# Side-chain changes in a nanobody designed against a PARP-type domain

The target is a PARP-type domain-containing protein from a Candidatus Rokubacteria bacterium.

Target sequence: MDEDVARQLIHQKLHEGRLPRSRAVDIWVAPGDGQVCDGCGTAIARKQQIVWGIATRDRTSLQFHEDCFQIWDAERLVLAPREPDGGKSPA

Starting nanobody, numbered sequentially along the chain: QVQLQESGGGLVQAGGSLRLSCAASGNTFGIYIMGWYRQAPGKEREFVAAIKTDGSTLYADSVKGRFTISRDNAKNTVYLQMNSLKPEDTAVYYCASGSLYYWGQGTQVTVSS

Folding the sequences together gives this model.
């Protein structure tokens, strides 16, 4: 998957609430076996790595290509709520 | 603060079966994925199988169809049923969890021809 296409898909899913914005915990990396990536929606092939994790707030089960995990983790932070004025992040 | 305790290893003839267990104890909050790696003498540690609390599983190609991972969530225990064992399966089998931070001491599996 082209990285720019994957980023756009992941960004859209975050905006639509189809991916969690809380961080992943209990992360596990292993070879793929055809699982569908939660980011880009394509299969994680046997020659690729799958990243498993659990989103902290709602305990959503997550699976991604390695690159898609990194994109999701960065993009979820960009979409995090901020204070309306003063520029300070909310707690 | 998490302890992983493997059991069930041993010596078995090719074609035989073994069942490994791994019990997690201590502060297991946040432990949702558990699994197995193995290391043969002179080789790198390799992934074998993993399971989430929701029952989802992953297997290495070399063991698919022969090994079955399962778990008892109430006991924080995972099991690895190993069937049709081959000499190539000879290794120390390690239980792992906590984003691959926690590891057991390992249990030896030896498959004789």

All structures and binding outcomes described here are computed, not measured.

## A50M

In the starting design, which serves as the first lead, binder A50 in CDR2 rests against target W28. The A50M variant is predicted to behave as a severely compromised binder. It cannot be placed reliably on the target, perhaps because methionine needs more room than the tryptophan leaves.

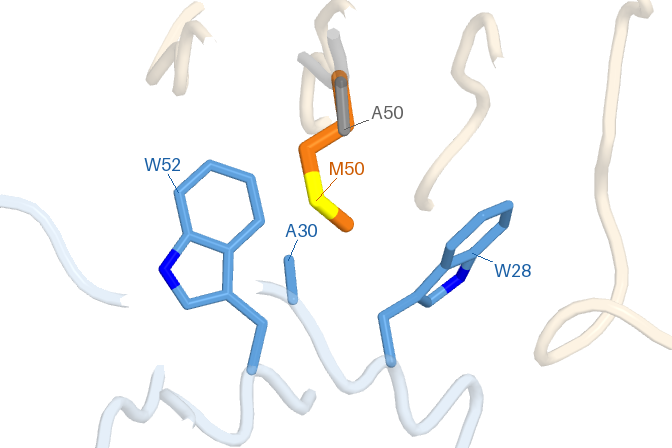
A50M near target W28, A30 and W52, with the old side chain gray, the new one orange and target residues blue. Dashes in these pictures mark polar contacts in a single prediction; the description keeps to bonds found in a majority of the models.

## I33V, G98E and L100W

Binder I33 in CDR1 contacts target D26, W28 and W52, while in CDR3, G98 grazes D26 and L100 lies against W28. Together these changes are predicted to weaken binding greatly. No dependable complex emerges. Glutamate may repel target D26, or the added tryptophan may crowd W28.

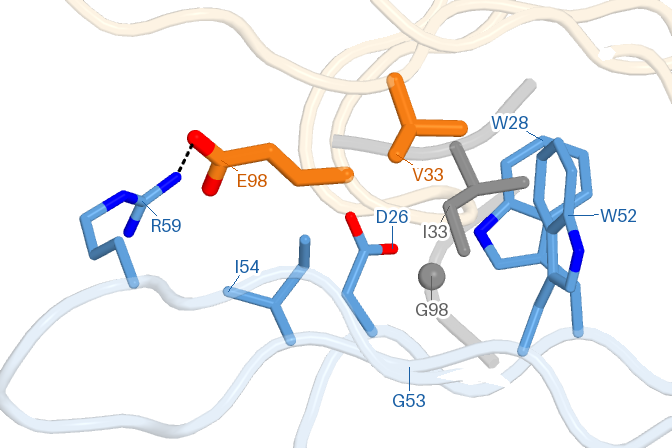
I33V and G98E near target D26, W28 and W52.

## I33D, G35M and A96L

All three binder positions border target W28, G35 only lightly, and I33 also hydrogen-bonds through its backbone to target D26. This binder is expected to underperform the current lead by a wide margin. Its pose is uncertain, and both charge repulsion at D26 and crowding around W28 are plausible causes.

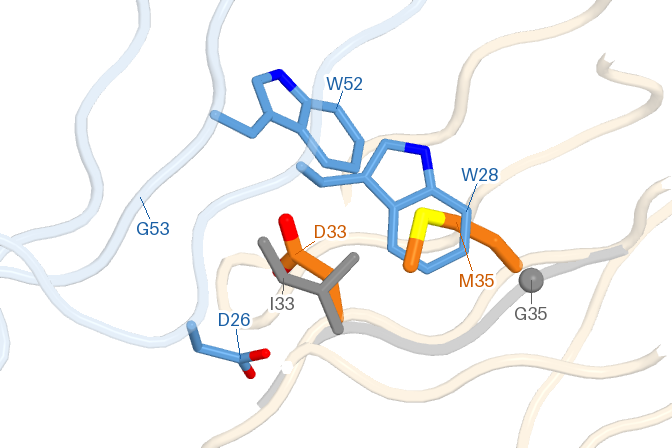
I33D and G35M, overlaid on the earlier pose, near target D26, W28 and W52.

## G30K, Y32L and S99Y

Binder G30 brushes target D26, Y32 contacts target D26, I54 and R59, and S99 hydrogen-bonds to the target backbone at D26 and I27. The changes presumably make the binder inferior to the current lead in predicted binding. Without a reliable pose, the loss of the aromatic ring or of the small serine is only a possible explanation.

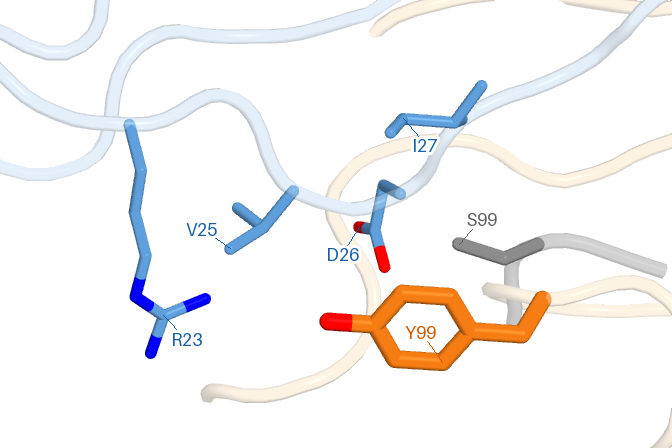
S99Y near target V25, D26 and I27.

## I33S

This trial changes only binder I33, which sits against target D26, W28 and W52. Under I33S, the interface is predicted to become stronger, and the variant becomes the current lead.

Serine keeps the backbone bond to target D26 and adds a hydrogen bond to W28, while giving up the contact with W52. Nearby, binder K52 trades a bond to the backbone of target L62 for one to G53. A small hydroxyl group probably suits this spot between an acid and an indole ring better than a branched hydrocarbon does.

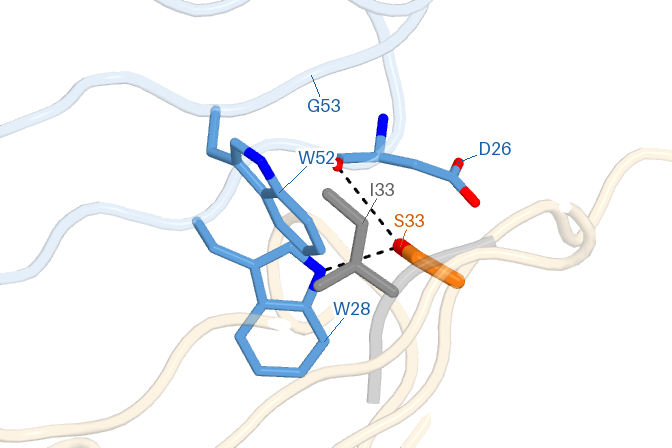
I33S near target D26, W28 and W52.

## S33R, L58T and Y59W

Binder S33 hydrogen-bonds to target W28. In CDR2, L58 lies against target A30, I50 and W52, and Y59 skims target P31. The short prediction for this set is likely much worse binding. No binding mode is well defined; arginine may be too large beside W28, and threonine would cover less hydrophobic surface than leucine.

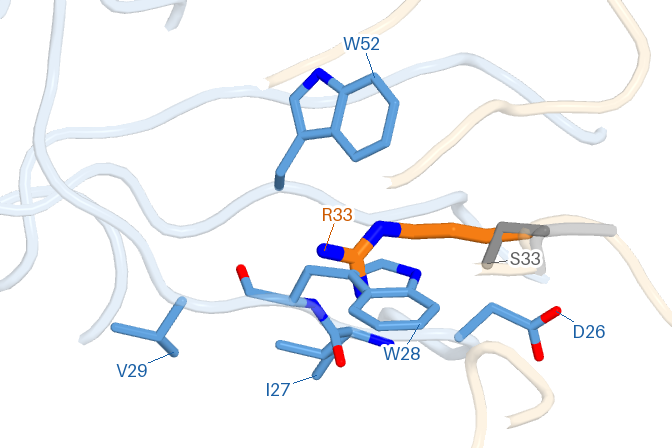
S33R, overlaid on the earlier pose, near target D26, W28 and W52.

## Y32F, K52Q and L100Q

Binder Y32 hydrogen-bonds to target R59, K52 bonds to target S61 and the G53 backbone, and L100 now has no persistent contact. The variant is predicted to behave as an improved binder, and all three changes carry forward.

Binder F32 loses the bond to target R59 but still lies against it, and Q52 preserves the lysine's hydrogen bonds without its charge. Q100 contacts target W28 and bonds to the I27 backbone. Neutral amides may suit these exposed strand and loop edges, although no change is tested alone.

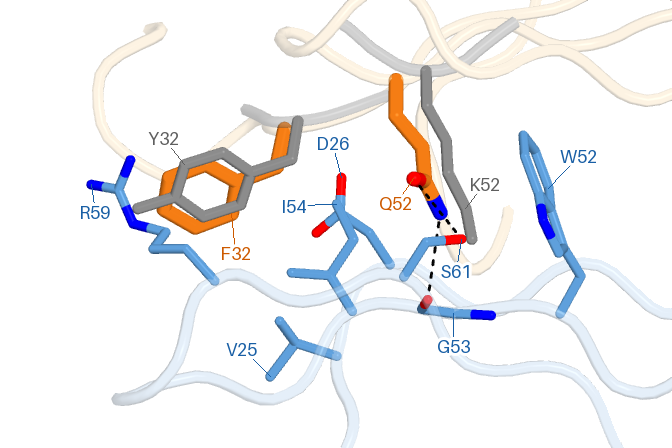
K52Q and Y32F near target D26, G53, R59 and S61.

## T57R, G98L and S99N

Binder T57 just reaches target W52, G98 skirts target D26 to W28, and S99 bonds to the backbone of D26 and I27. The combination is predicted to weaken binding sharply. The pose is unresolved, but larger CDR3 side chains could prevent the two backbones from meeting.

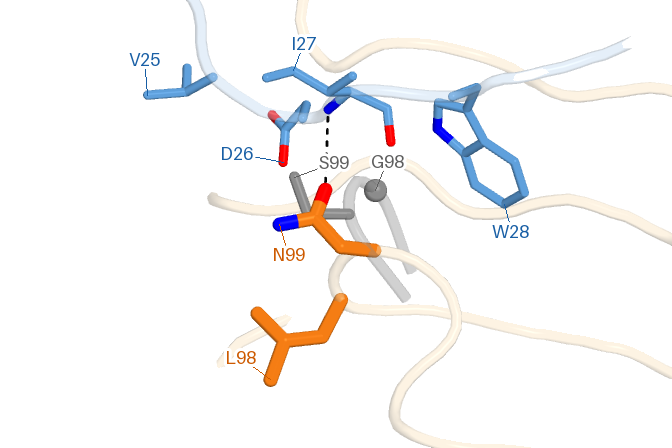
S99N and G98L near target D26, I27 and W28.

## S56R

Binder S56 in CDR2 makes only glancing contact with target W52 and S61. The binder with S56R is expected to fall far short of the current lead. Arginine forms a salt bridge with target D38 and bonds to S61, but binder Q52 loses its bonds to target G53 and S61. In this setting, the new contacts may cost more valuable ones.

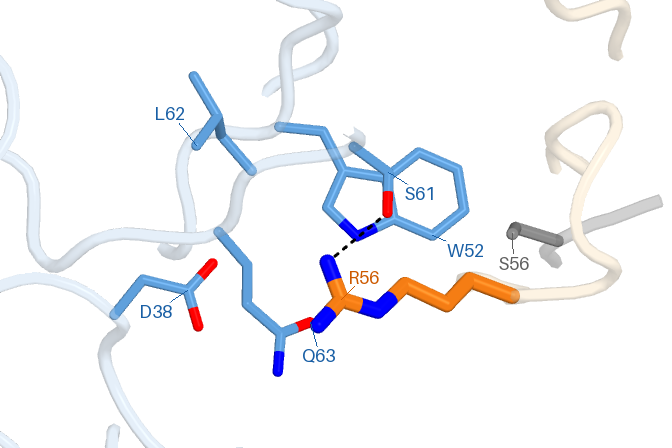
S56R near target D38, W52, S61 and Q63.

## S56I

The same binder serine, at the fringe of target W52 and S61, becomes isoleucine. S56I is predicted to make the binder far inferior to the current lead. Isoleucine touches those residues just as lightly, so the contacts do not explain the loss.

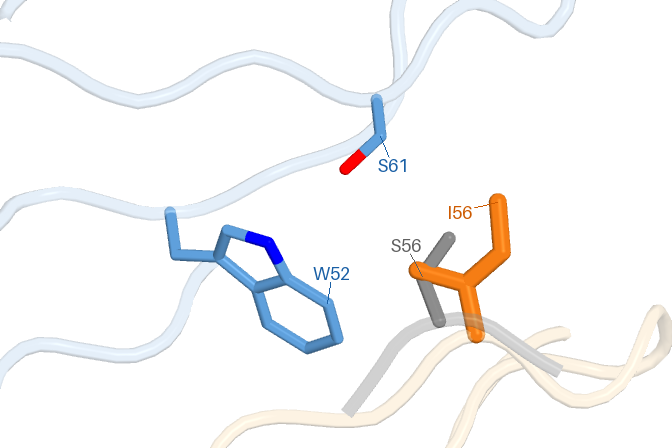
S56I near target W52 and S61.

## F29S, D54R and S56R

Binder F29 and D54 have no lasting target contact, and S56 grazes target W52 and S61. Under these changes the modelled interface becomes stronger, and this variant takes over as the current lead.

Binder S29 stays clear of the target. R54 lies along target R59 and bonds to its backbone, despite their like charges, while R56 bonds to target S61 and Q63. Since S56R alone fares poorly, the gain probably depends on one or both accompanying changes.

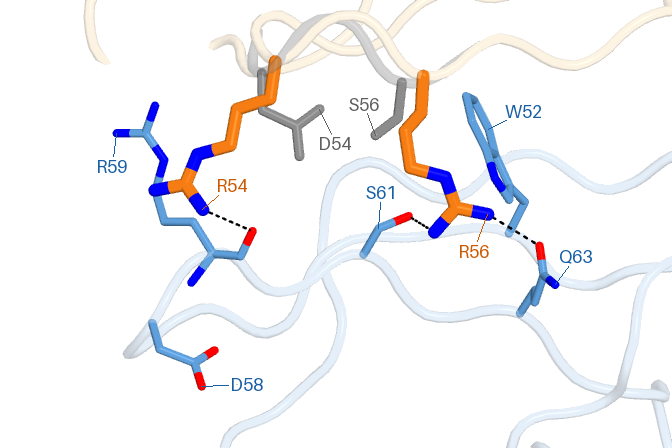
S56R and D54R near target R59, S61 and Q63.

## R56S

This trial reverts binder R56, which hydrogen-bonds to target S61 and Q63. In short, R56S likely brings no change in predicted binding, and the current lead keeps its arginine. Serine still bonds to target S61, so the Q63 bond appears dispensable. This points to D54R, F29S or both as the source of the preceding gain.

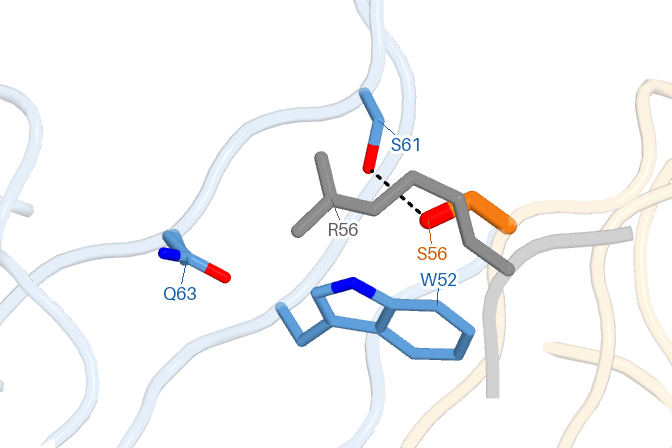
R56S near target W52, S61 and Q63.

## S33G

Binder S33 now hydrogen-bonds to both target D26 and W28. The S33G variant is predicted to behave as a badly compromised binder. Only the backbone bond to D26 survives at this position, which suggests that serine's advantage comes from its hydroxyl and not from small size alone.

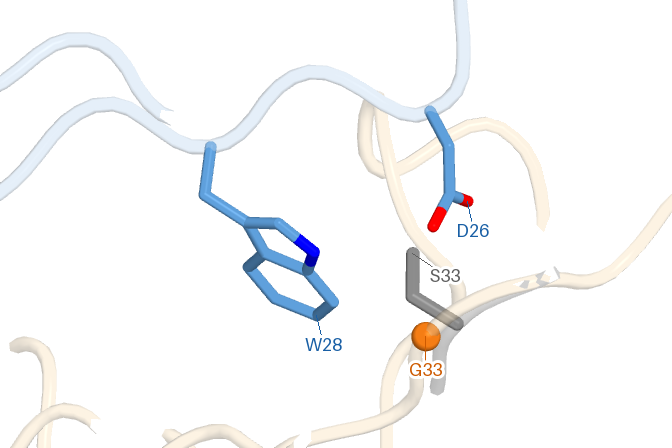
S33G near target D26 and W28.

## F32E, L58F and Q100Y

Binder F32 contacts target D26 and R59, L58 covers target I50 and W52, and Q100 meets target I27 and W28. These changes are expected to weaken binding considerably. The complex is too uncertain to inspect, but glutamate may repel D26 and the new rings may not fit.

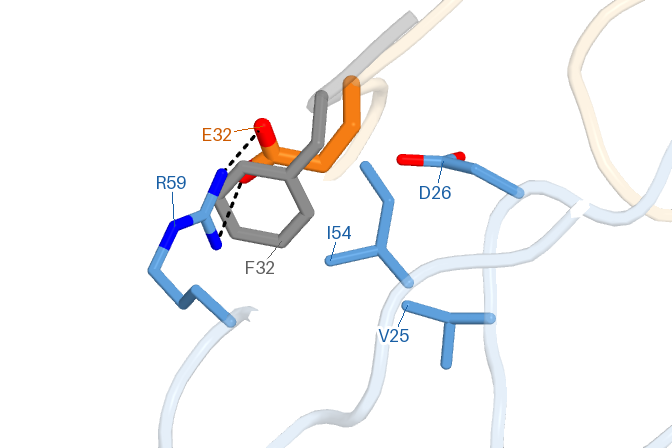
F32E near target D26, I54 and R59.

## G35L

Binder G35 in CDR1 lies at the very edge of contact with target W28. The binder with G35L is predicted to trail the current lead by a long way. It has no trustworthy pose. Leucine probably fills space that W28 needs, as methionine may have done here earlier.

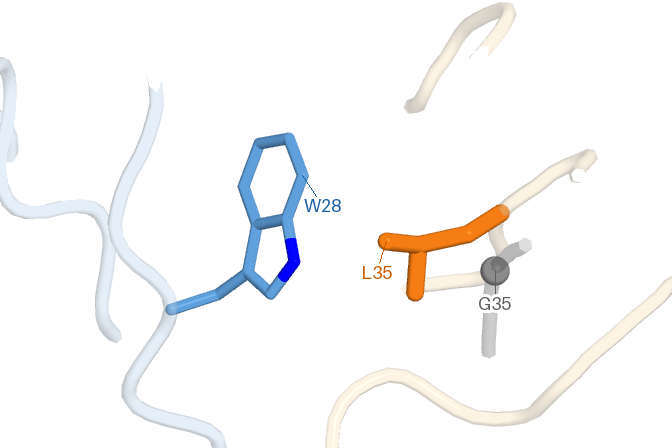
G35L beside target W28.

## S33I, R54D and R56S

These changes restore three starting residues. Binder S33 bonds to target D26 and W28, R54 to the target R59 backbone, and R56 to target S61 and Q63. In predicted binding, the result is far inferior to the current lead.

Those side-chain bonds disappear, as does the bond from binder Q52 to target G53. Because R56S alone is neutral, positions 33 and 54 are the likelier causes, though their shares cannot be separated.

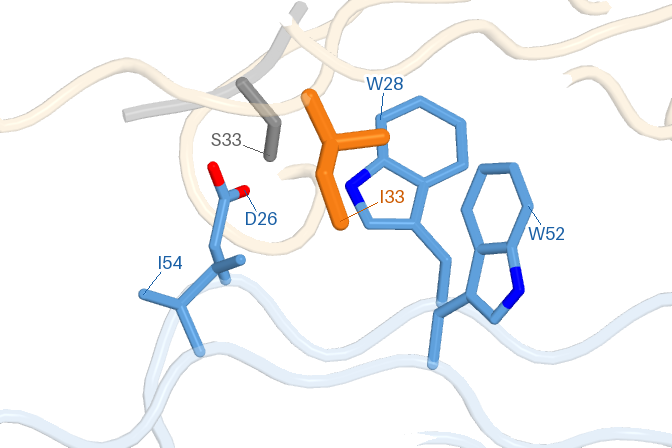
S33I near target D26, W28 and W52.

## F32G, I51V and A96Y

Binder F32 rests against target D26 and R59, I51 brushes target W52, and A96 adjoins target W28. The interface is predicted to become much weaker. No credible pose results, possibly because glycine removes an aromatic contact while tyrosine crowds W28.

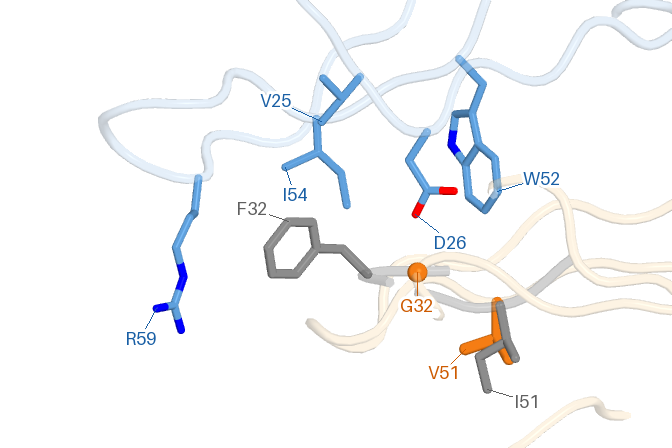
F32G and I51V near target D26, W52 and R59.

## The final design

The best design is the lead established by F29S, D54R and S56R, which also carries I33S, Y32F, K52Q and L100Q. Its interface is modelled with confidence, and it is predicted to bind far better than the starting nanobody.

Final sequence: QVQLQESGGGLVQAGGSLRLSCAASGNTSGIFSMGWYRQAPGKEREFVAAIQTRGRTLYADSVKGRFTISRDNAKNTVYLQMNSLKPEDTAVYYCASGSQYYWGQGTQVTVSS

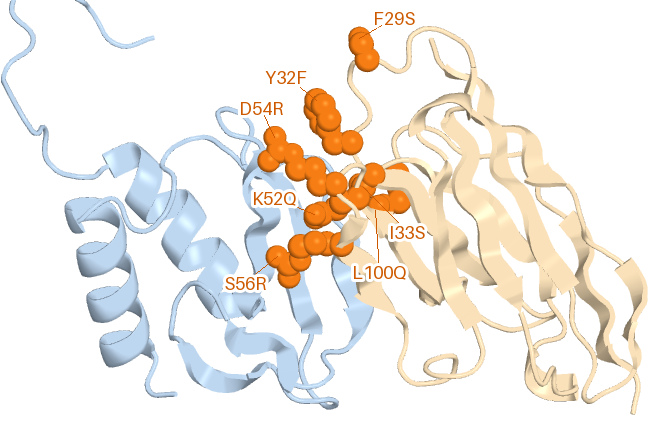
The final complex, with the target pale blue, the binder pale orange and side chains that differ from the start as orange spheres.

## What the target asks of a binder

The predictions favor leaving room for target W28, with small residues at binder G35, A50 and A96 and the framework aromatics Y37 and F47 alongside. Binder position 33 does best with serine, whose hydroxyl can reach target D26 and W28.

The better designs keep an aromatic at binder position 32 and leucine at 58, the latter against target I50 and W52. Polar binder residues engage the target backbone: S99 and Q100 around I27, Q52 at G53, and R54 at R59. Most of these preferences rest on grouped changes and are less certain. Binder position 56 accepts serine or arginine in the final setting, while framework D61 and K64 form salt bridges with target R46 and D33.

The predictions argue against added bulk at binder positions 35 and 50, glycine at 33 and isoleucine at 56. More tentatively, they disfavor acidic side chains near target D26 and larger residues at binder positions 96, 98 and 99.